Target: a bacterial 8-oxo-dGTP diphosphatase.

Target sequence: MIAVTAAVILHDGKVLIAQRALDKKLAGKWEFPGGKIEPGETPEACLIREIQEELGVIIEVERFFTETEYHYDTESIKLLAYIARWIDGDFQLAAHSQIQWVTPSELVGYDFAPADVPIVKKLFLTPFPISIKKPSNH

Starting antibody Fv, numbered sequentially along each chain: VH: EVTLKESGPALVKPTQTLTLTCTFSGFTLNSDVIGVGWIRQPPGKALEWLANINHNDKKYYNPSLKNRLTISKDTSKNQVVLTMTNMDPVDTATYYCARVYFMALDVWGQGTMVTVSS VL: DIQMTQSPSSLSASVGDRVTITCLASEDIAFLLAWYQQKPGKAPKLLIYAADNLQSGVPSRFSGSGSGTDYTLTISSLQPEDFATYYCQQYKSRRSTFGGGTKVEIK

All structures and outcomes below were predicted by computation, and none was measured.

## Trial 1: light-chain F31R and D52L

The starting design served as the first reference, and two light-chain substitutions were made together, F31R in CDR-L1 and D52L in CDR-L2. F31 had rested against the target's helical residues V117, V120, K121 and F124, while D52 had formed a salt bridge with target K121.

The result was a large predicted loss, and the reference was kept. The variant could not be placed reliably on the target. Putting a charge into a mostly nonpolar patch and removing a salt bridge were both plausible causes, but their effects could not be separated.

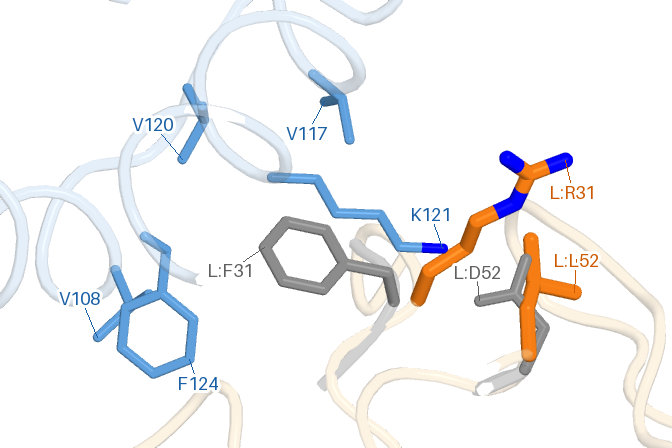
Light-chain F31R and D52L overlaid on the reference pose, with old side chains in gray, new ones in orange and target V108, V117, V120, K121 and F124 in blue. Each close-up shows one of several predicted models, with close polar atoms joined by dashes; the text counts only contacts that most of the models share.

## Trial 2: light-chain D52E

Light-chain D52E lengthened the salt-bridge partner of target K121 by one methylene while keeping its charge.

Predicted affinity was far lower, and the substitution was dropped. No dependable binding mode emerged. Negative charge alone was apparently not enough, which suggested that the shorter reach of aspartate mattered.

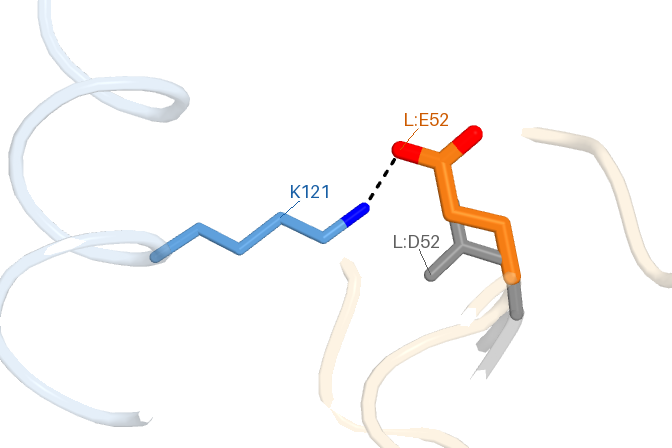
Light-chain D52E beside target K121.

## Trial 3: light-chain Y49M and K92Y

This trial paired light-chain Y49M, in the framework, with K92Y in CDR-L3. Y49 had lain against target L125, and K92 had made a salt bridge with target D111.

The pair was computed to be strongly unfavorable and was not kept. The modelled complex was too uncertain to show new contacts. Exchanging a flat ring for a flexible chain, losing the charge pair, or both could have been responsible.

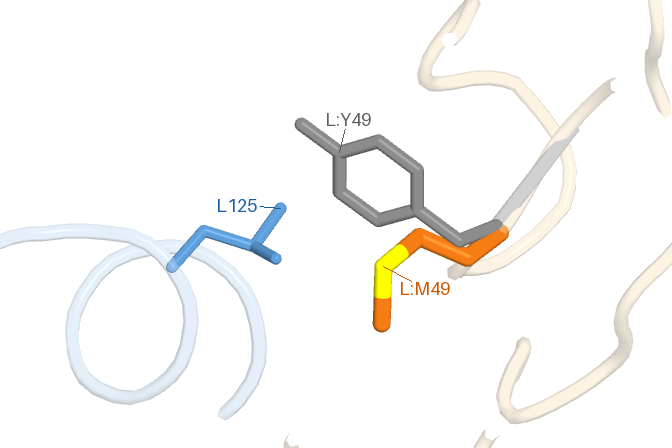
Light-chain Y49M near target L125, overlaid on the reference pose.

## Trial 4: heavy-chain D32Y and light-chain D52L

Heavy-chain D32Y, in CDR-H1, was combined with light-chain D52L. The first aspartate had hydrogen-bonded to target T103 and S105, and the second had paired with target K121.

This variant was a much poorer predicted binder, so the reference stood. It had no trustworthy placement on the target. Two small polar anchors had given way to larger, uncharged groups, but the cost of either substitution alone remained unknown.

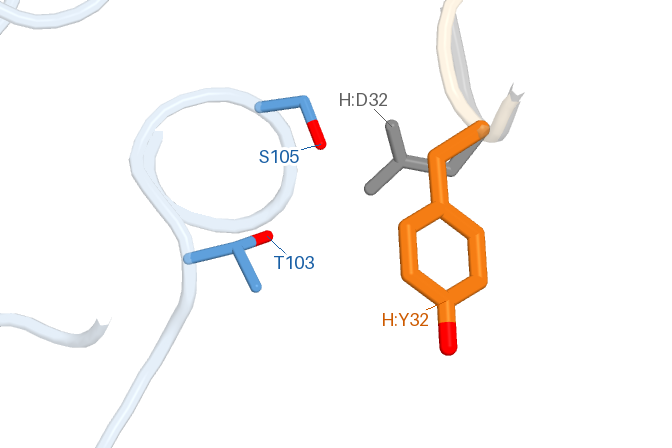
Heavy-chain D32Y near target T103 and S105, overlaid on the reference pose.

## Trial 5: light-chain F31W

Light-chain F31W enlarged the aromatic ring that had contacted target V117, V120, K121 and F124.

A large predicted loss followed, and phenylalanine was retained. The prediction did not settle on a bound arrangement. The indole may have been the wrong size or shape for the surface formed by those helical side chains.

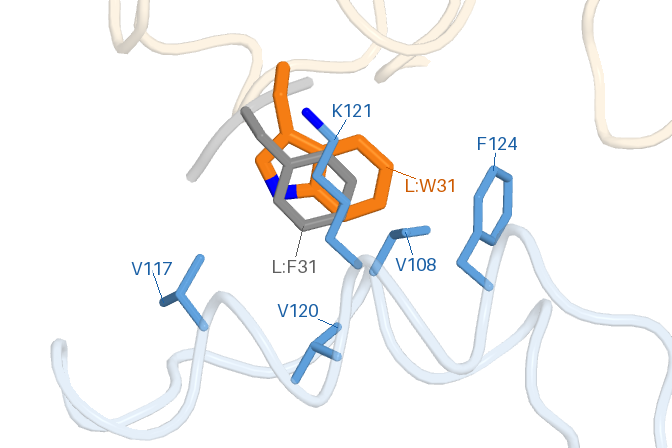
Light-chain F31W among target V108, V117, V120, K121 and F124.

## Trial 6: heavy-chain F102R

In CDR-H3, heavy-chain F102R replaced a ring that had leaned on target F124.

The variant was a better predicted binder and became the reference. R102 kept the contact with target F124, hydrogen-bonded to its backbone and also reached target L125. Elsewhere, light-chain R94 gained a hydrogen bond to the backbone of target S105. Arginine probably suited the end of this target helix because its aliphatic stem could cover nonpolar side chains while its polar tip met exposed backbone.

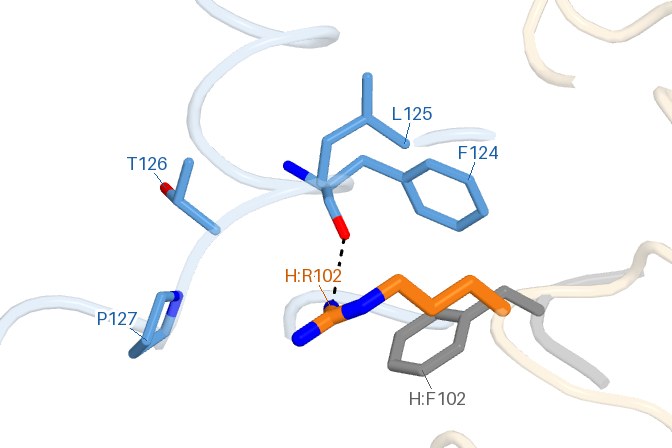
Heavy-chain F102R with target F124, L125, T126 and P127.

## Trial 7: light-chain F31Y

Light-chain F31Y added a hydroxyl to the ring that had sat against target V117, V120, K121 and F124.

The substitution was computed to be highly unfavorable and was set aside. No credible complex was available to inspect. One possible reason was that the hydroxyl had neither room nor a hydrogen-bond partner in this patch.

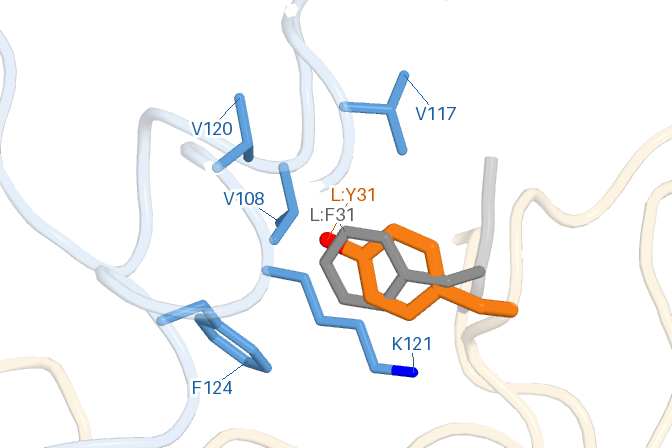
Light-chain F31Y facing target V108, V117, V120, K121 and F124.

## Trial 8: heavy-chain R102Y

Heavy-chain R102Y put a ring where arginine had touched target F124 and L125 and bonded to the F124 backbone.

Predicted affinity was about the same, and the reference kept R102. Y102 contacted only target F124, and the bond from light-chain R94 to target S105 disappeared. The contacts did not explain the tie, which cast doubt on those hydrogen bonds as the source of the gain in trial 6. A polar tip on a nonpolar body, shared by arginine and tyrosine but not phenylalanine, may have mattered more.

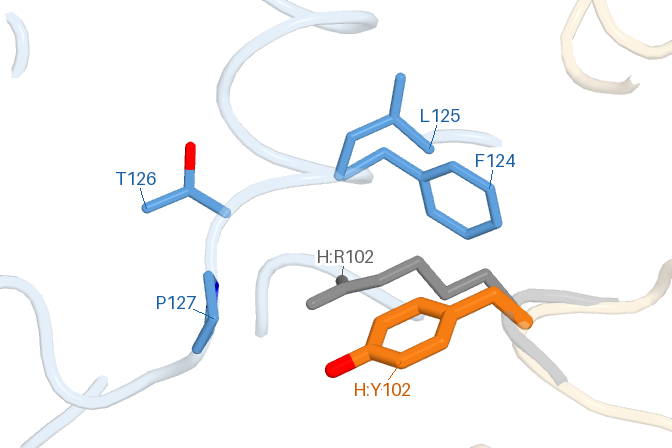
Heavy-chain R102Y with target F124, L125, T126 and P127.

## Trial 9: light-chain A30I and Y49F

The light chain received A30I in CDR-L1 and Y49F in the framework. In the reference, A30 had only grazed target V117, and Y49 had contacted target L125.

Together they gave a predicted gain, and both were carried forward. I30 met target V108, while F49 stayed against target L125. Heavy-chain R102 gained a hydrogen bond to the backbone of target T126, whereas heavy-chain M103 lost contact with target V108 and light-chain R94 lost its bond to target S105. More nonpolar surface on a hydrophobic site was a reasonable explanation, though neither substitution was tested alone.

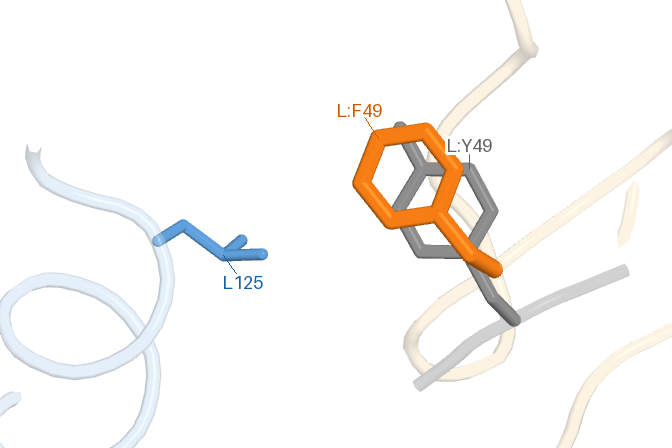
Light-chain Y49F beside target L125.

## Trial 10: light-chain F31M

Light-chain F31M substituted a flexible nonpolar chain for the ring, which by then touched target V108 as well as V117, V120, K121 and F124.

Predicted affinity fell far below that of the reference, which was retained. The variant's position on the target was uncertain. Hydrophobicity alone seemed insufficient, perhaps because methionine lacks a broad, rigid face.

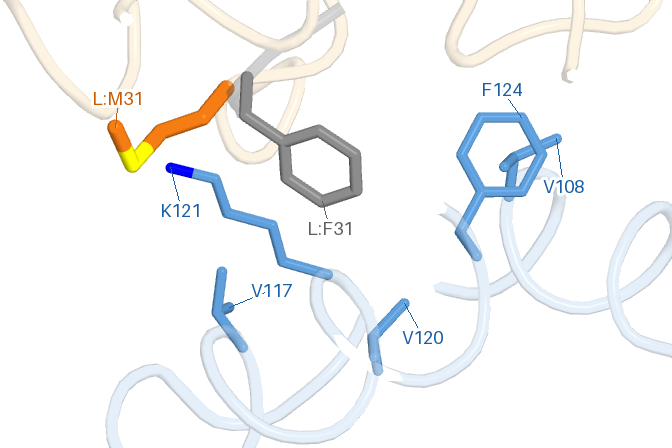
Light-chain F31M among target V108, V117, V120, K121 and F124.

## Trial 11: light-chain F31Y

Light-chain F31Y was made again, this time alongside the I30 and F49 already in that chain. The phenylalanine had contacted target V108, V117, V120, K121 and F124.

The variant was a far poorer predicted binder and was discarded. Here the contacts could be read: Y31 still touched target V117 and K121, but no longer V108, V120 or F124. Light-chain L32 also lost target F124. The return of contacts from heavy-chain M103 to target V108 and from light-chain R94 to the target S105 backbone did not compensate. The hydroxyl likely kept the ring from seating fully, consistent with trial 7.

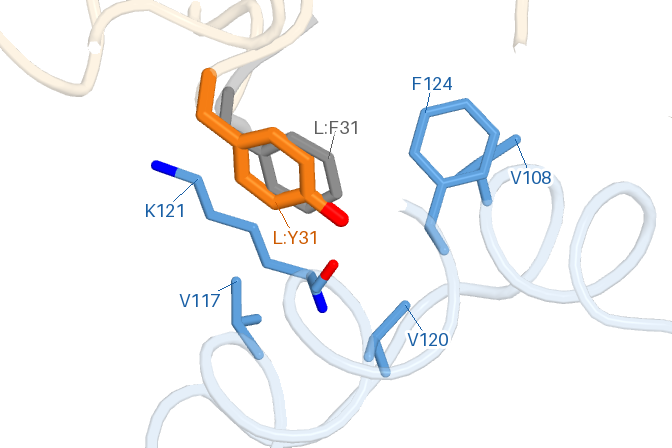
Light-chain F31Y with target V108, V117, V120, K121 and F124.

## Trial 12: light-chain F31S and L32P

Light-chain F31S and L32P changed adjacent CDR-L1 residues. F31 had covered target V108, V117, V120, K121 and F124, and L32 had shared the contacts with V108 and F124.

The predicted loss was large, and neither substitution was kept. No reliable bound structure was obtained. Serine presumably gave up most of the packing, and proline may also have distorted the loop.

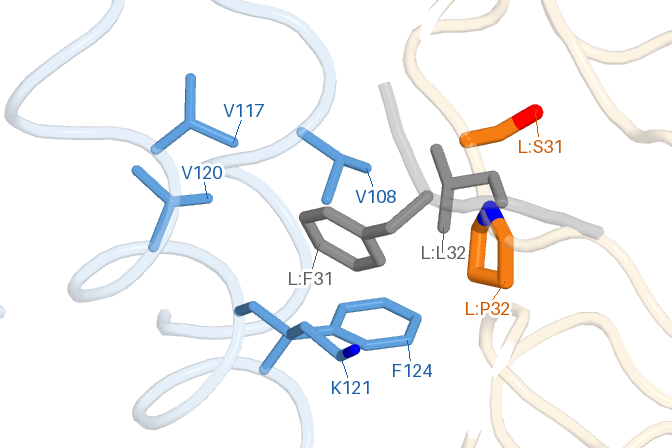
Light-chain F31S and L32P overlaid on the reference pose, near target V108, V117, V120, K121 and F124.

## Trial 13: heavy-chain M103R

Heavy-chain M103R, in CDR-H3, replaced a methionine whose only target contact in the reference was F124.

This substitution was computed to be favorable and joined the reference. R103 lay against both target V108 and F124. It showed no salt bridge or hydrogen bond to the target, so the benefit may have come from its long reach more than its charge.

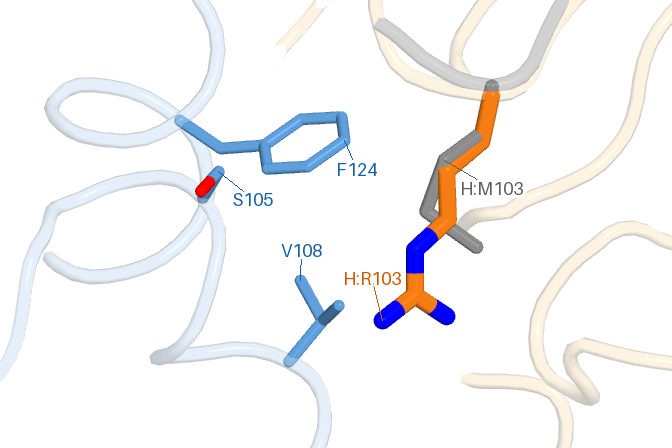
Heavy-chain M103R with target S105, V108 and F124.

## Trial 14: heavy-chain R103I

Heavy-chain R103I placed a shorter, branched side chain where arginine had spanned target V108 and F124.

Predicted affinity was lower, so arginine stayed. I103 touched target F124 but not V108, as methionine had just before trial 13. That pattern supported the inference that reaching both residues was useful.

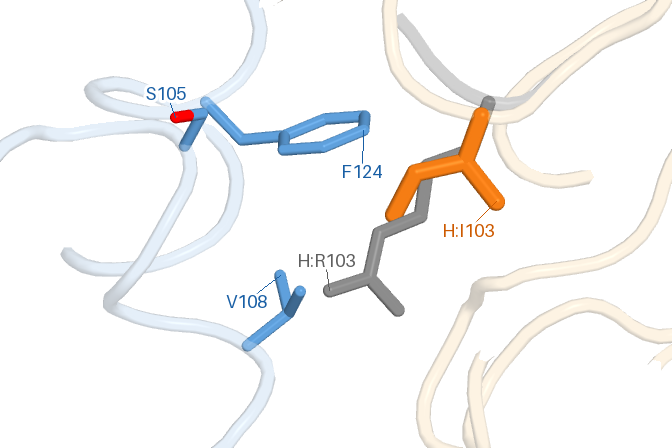
Heavy-chain R103I with target S105, V108 and F124.

## Final design

The best design in the series was that of trial 13, carrying heavy-chain F102R and M103R and light-chain A30I and Y49F. It was a far better predicted binder than the start, and its interface was modelled with confidence.

Final sequence: VH: EVTLKESGPALVKPTQTLTLTCTFSGFTLNSDVIGVGWIRQPPGKALEWLANINHNDKKYYNPSLKNRLTISKDTSKNQVVLTMTNMDPVDTATYYCARVYRRALDVWGQGTMVTVSS VL: DIQMTQSPSSLSASVGDRVTITCLASEDIIFLLAWYQQKPGKAPKLLIFAADNLQSGVPSRFSGSGSGTDYTLTISSLQPEDFATYYCQQYKSRRSTFGGGTKVEIK

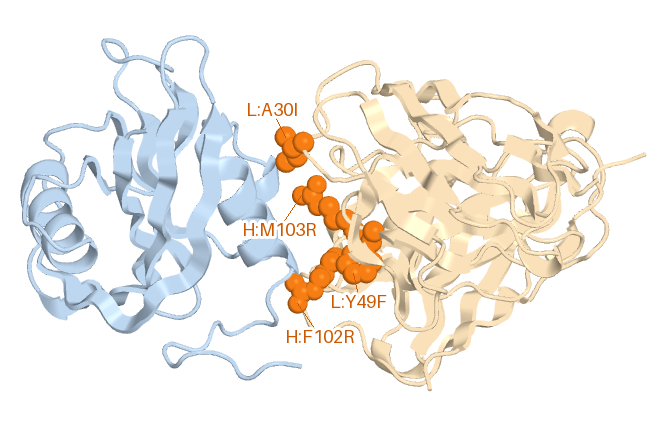
The whole final complex, with the target in pale blue, the binder in pale orange and side chains that differ from the start as orange spheres.

## What the predictions favored

The predictions favored close nonpolar coverage of the target's helical patch of V108, V117, V120, F124 and L125. Light-chain F31 was central, and no tested replacement suited it. Around it, light-chain I30 and L32 covered target V108, with L32 also reaching F124, and light-chain F49 and A50 covered target L125. I30 and F49 were supported only as a pair.

Polar anchors bordered this patch. Target K121 paired with light-chain D52, where aspartate was strongly preferred to glutamate, and also bonded to the backbone of light-chain A50. Heavy-chain D32 bonded to target T103 and S105, though its contribution was never isolated. In CDR-H3, the predictions favored arginine or tyrosine at heavy-chain 102, against target F124, and at heavy-chain 103 an arginine, long enough to span target V108 and F124.

The clearest things to avoid were a larger, hydroxylated or flexible side chain at light-chain 31 and a longer acid at light-chain 52. Light-chain F31R, F31S, L32P, Y49M, D52L and K92Y and heavy-chain D32Y were also disfavored, but were tested only in pairs.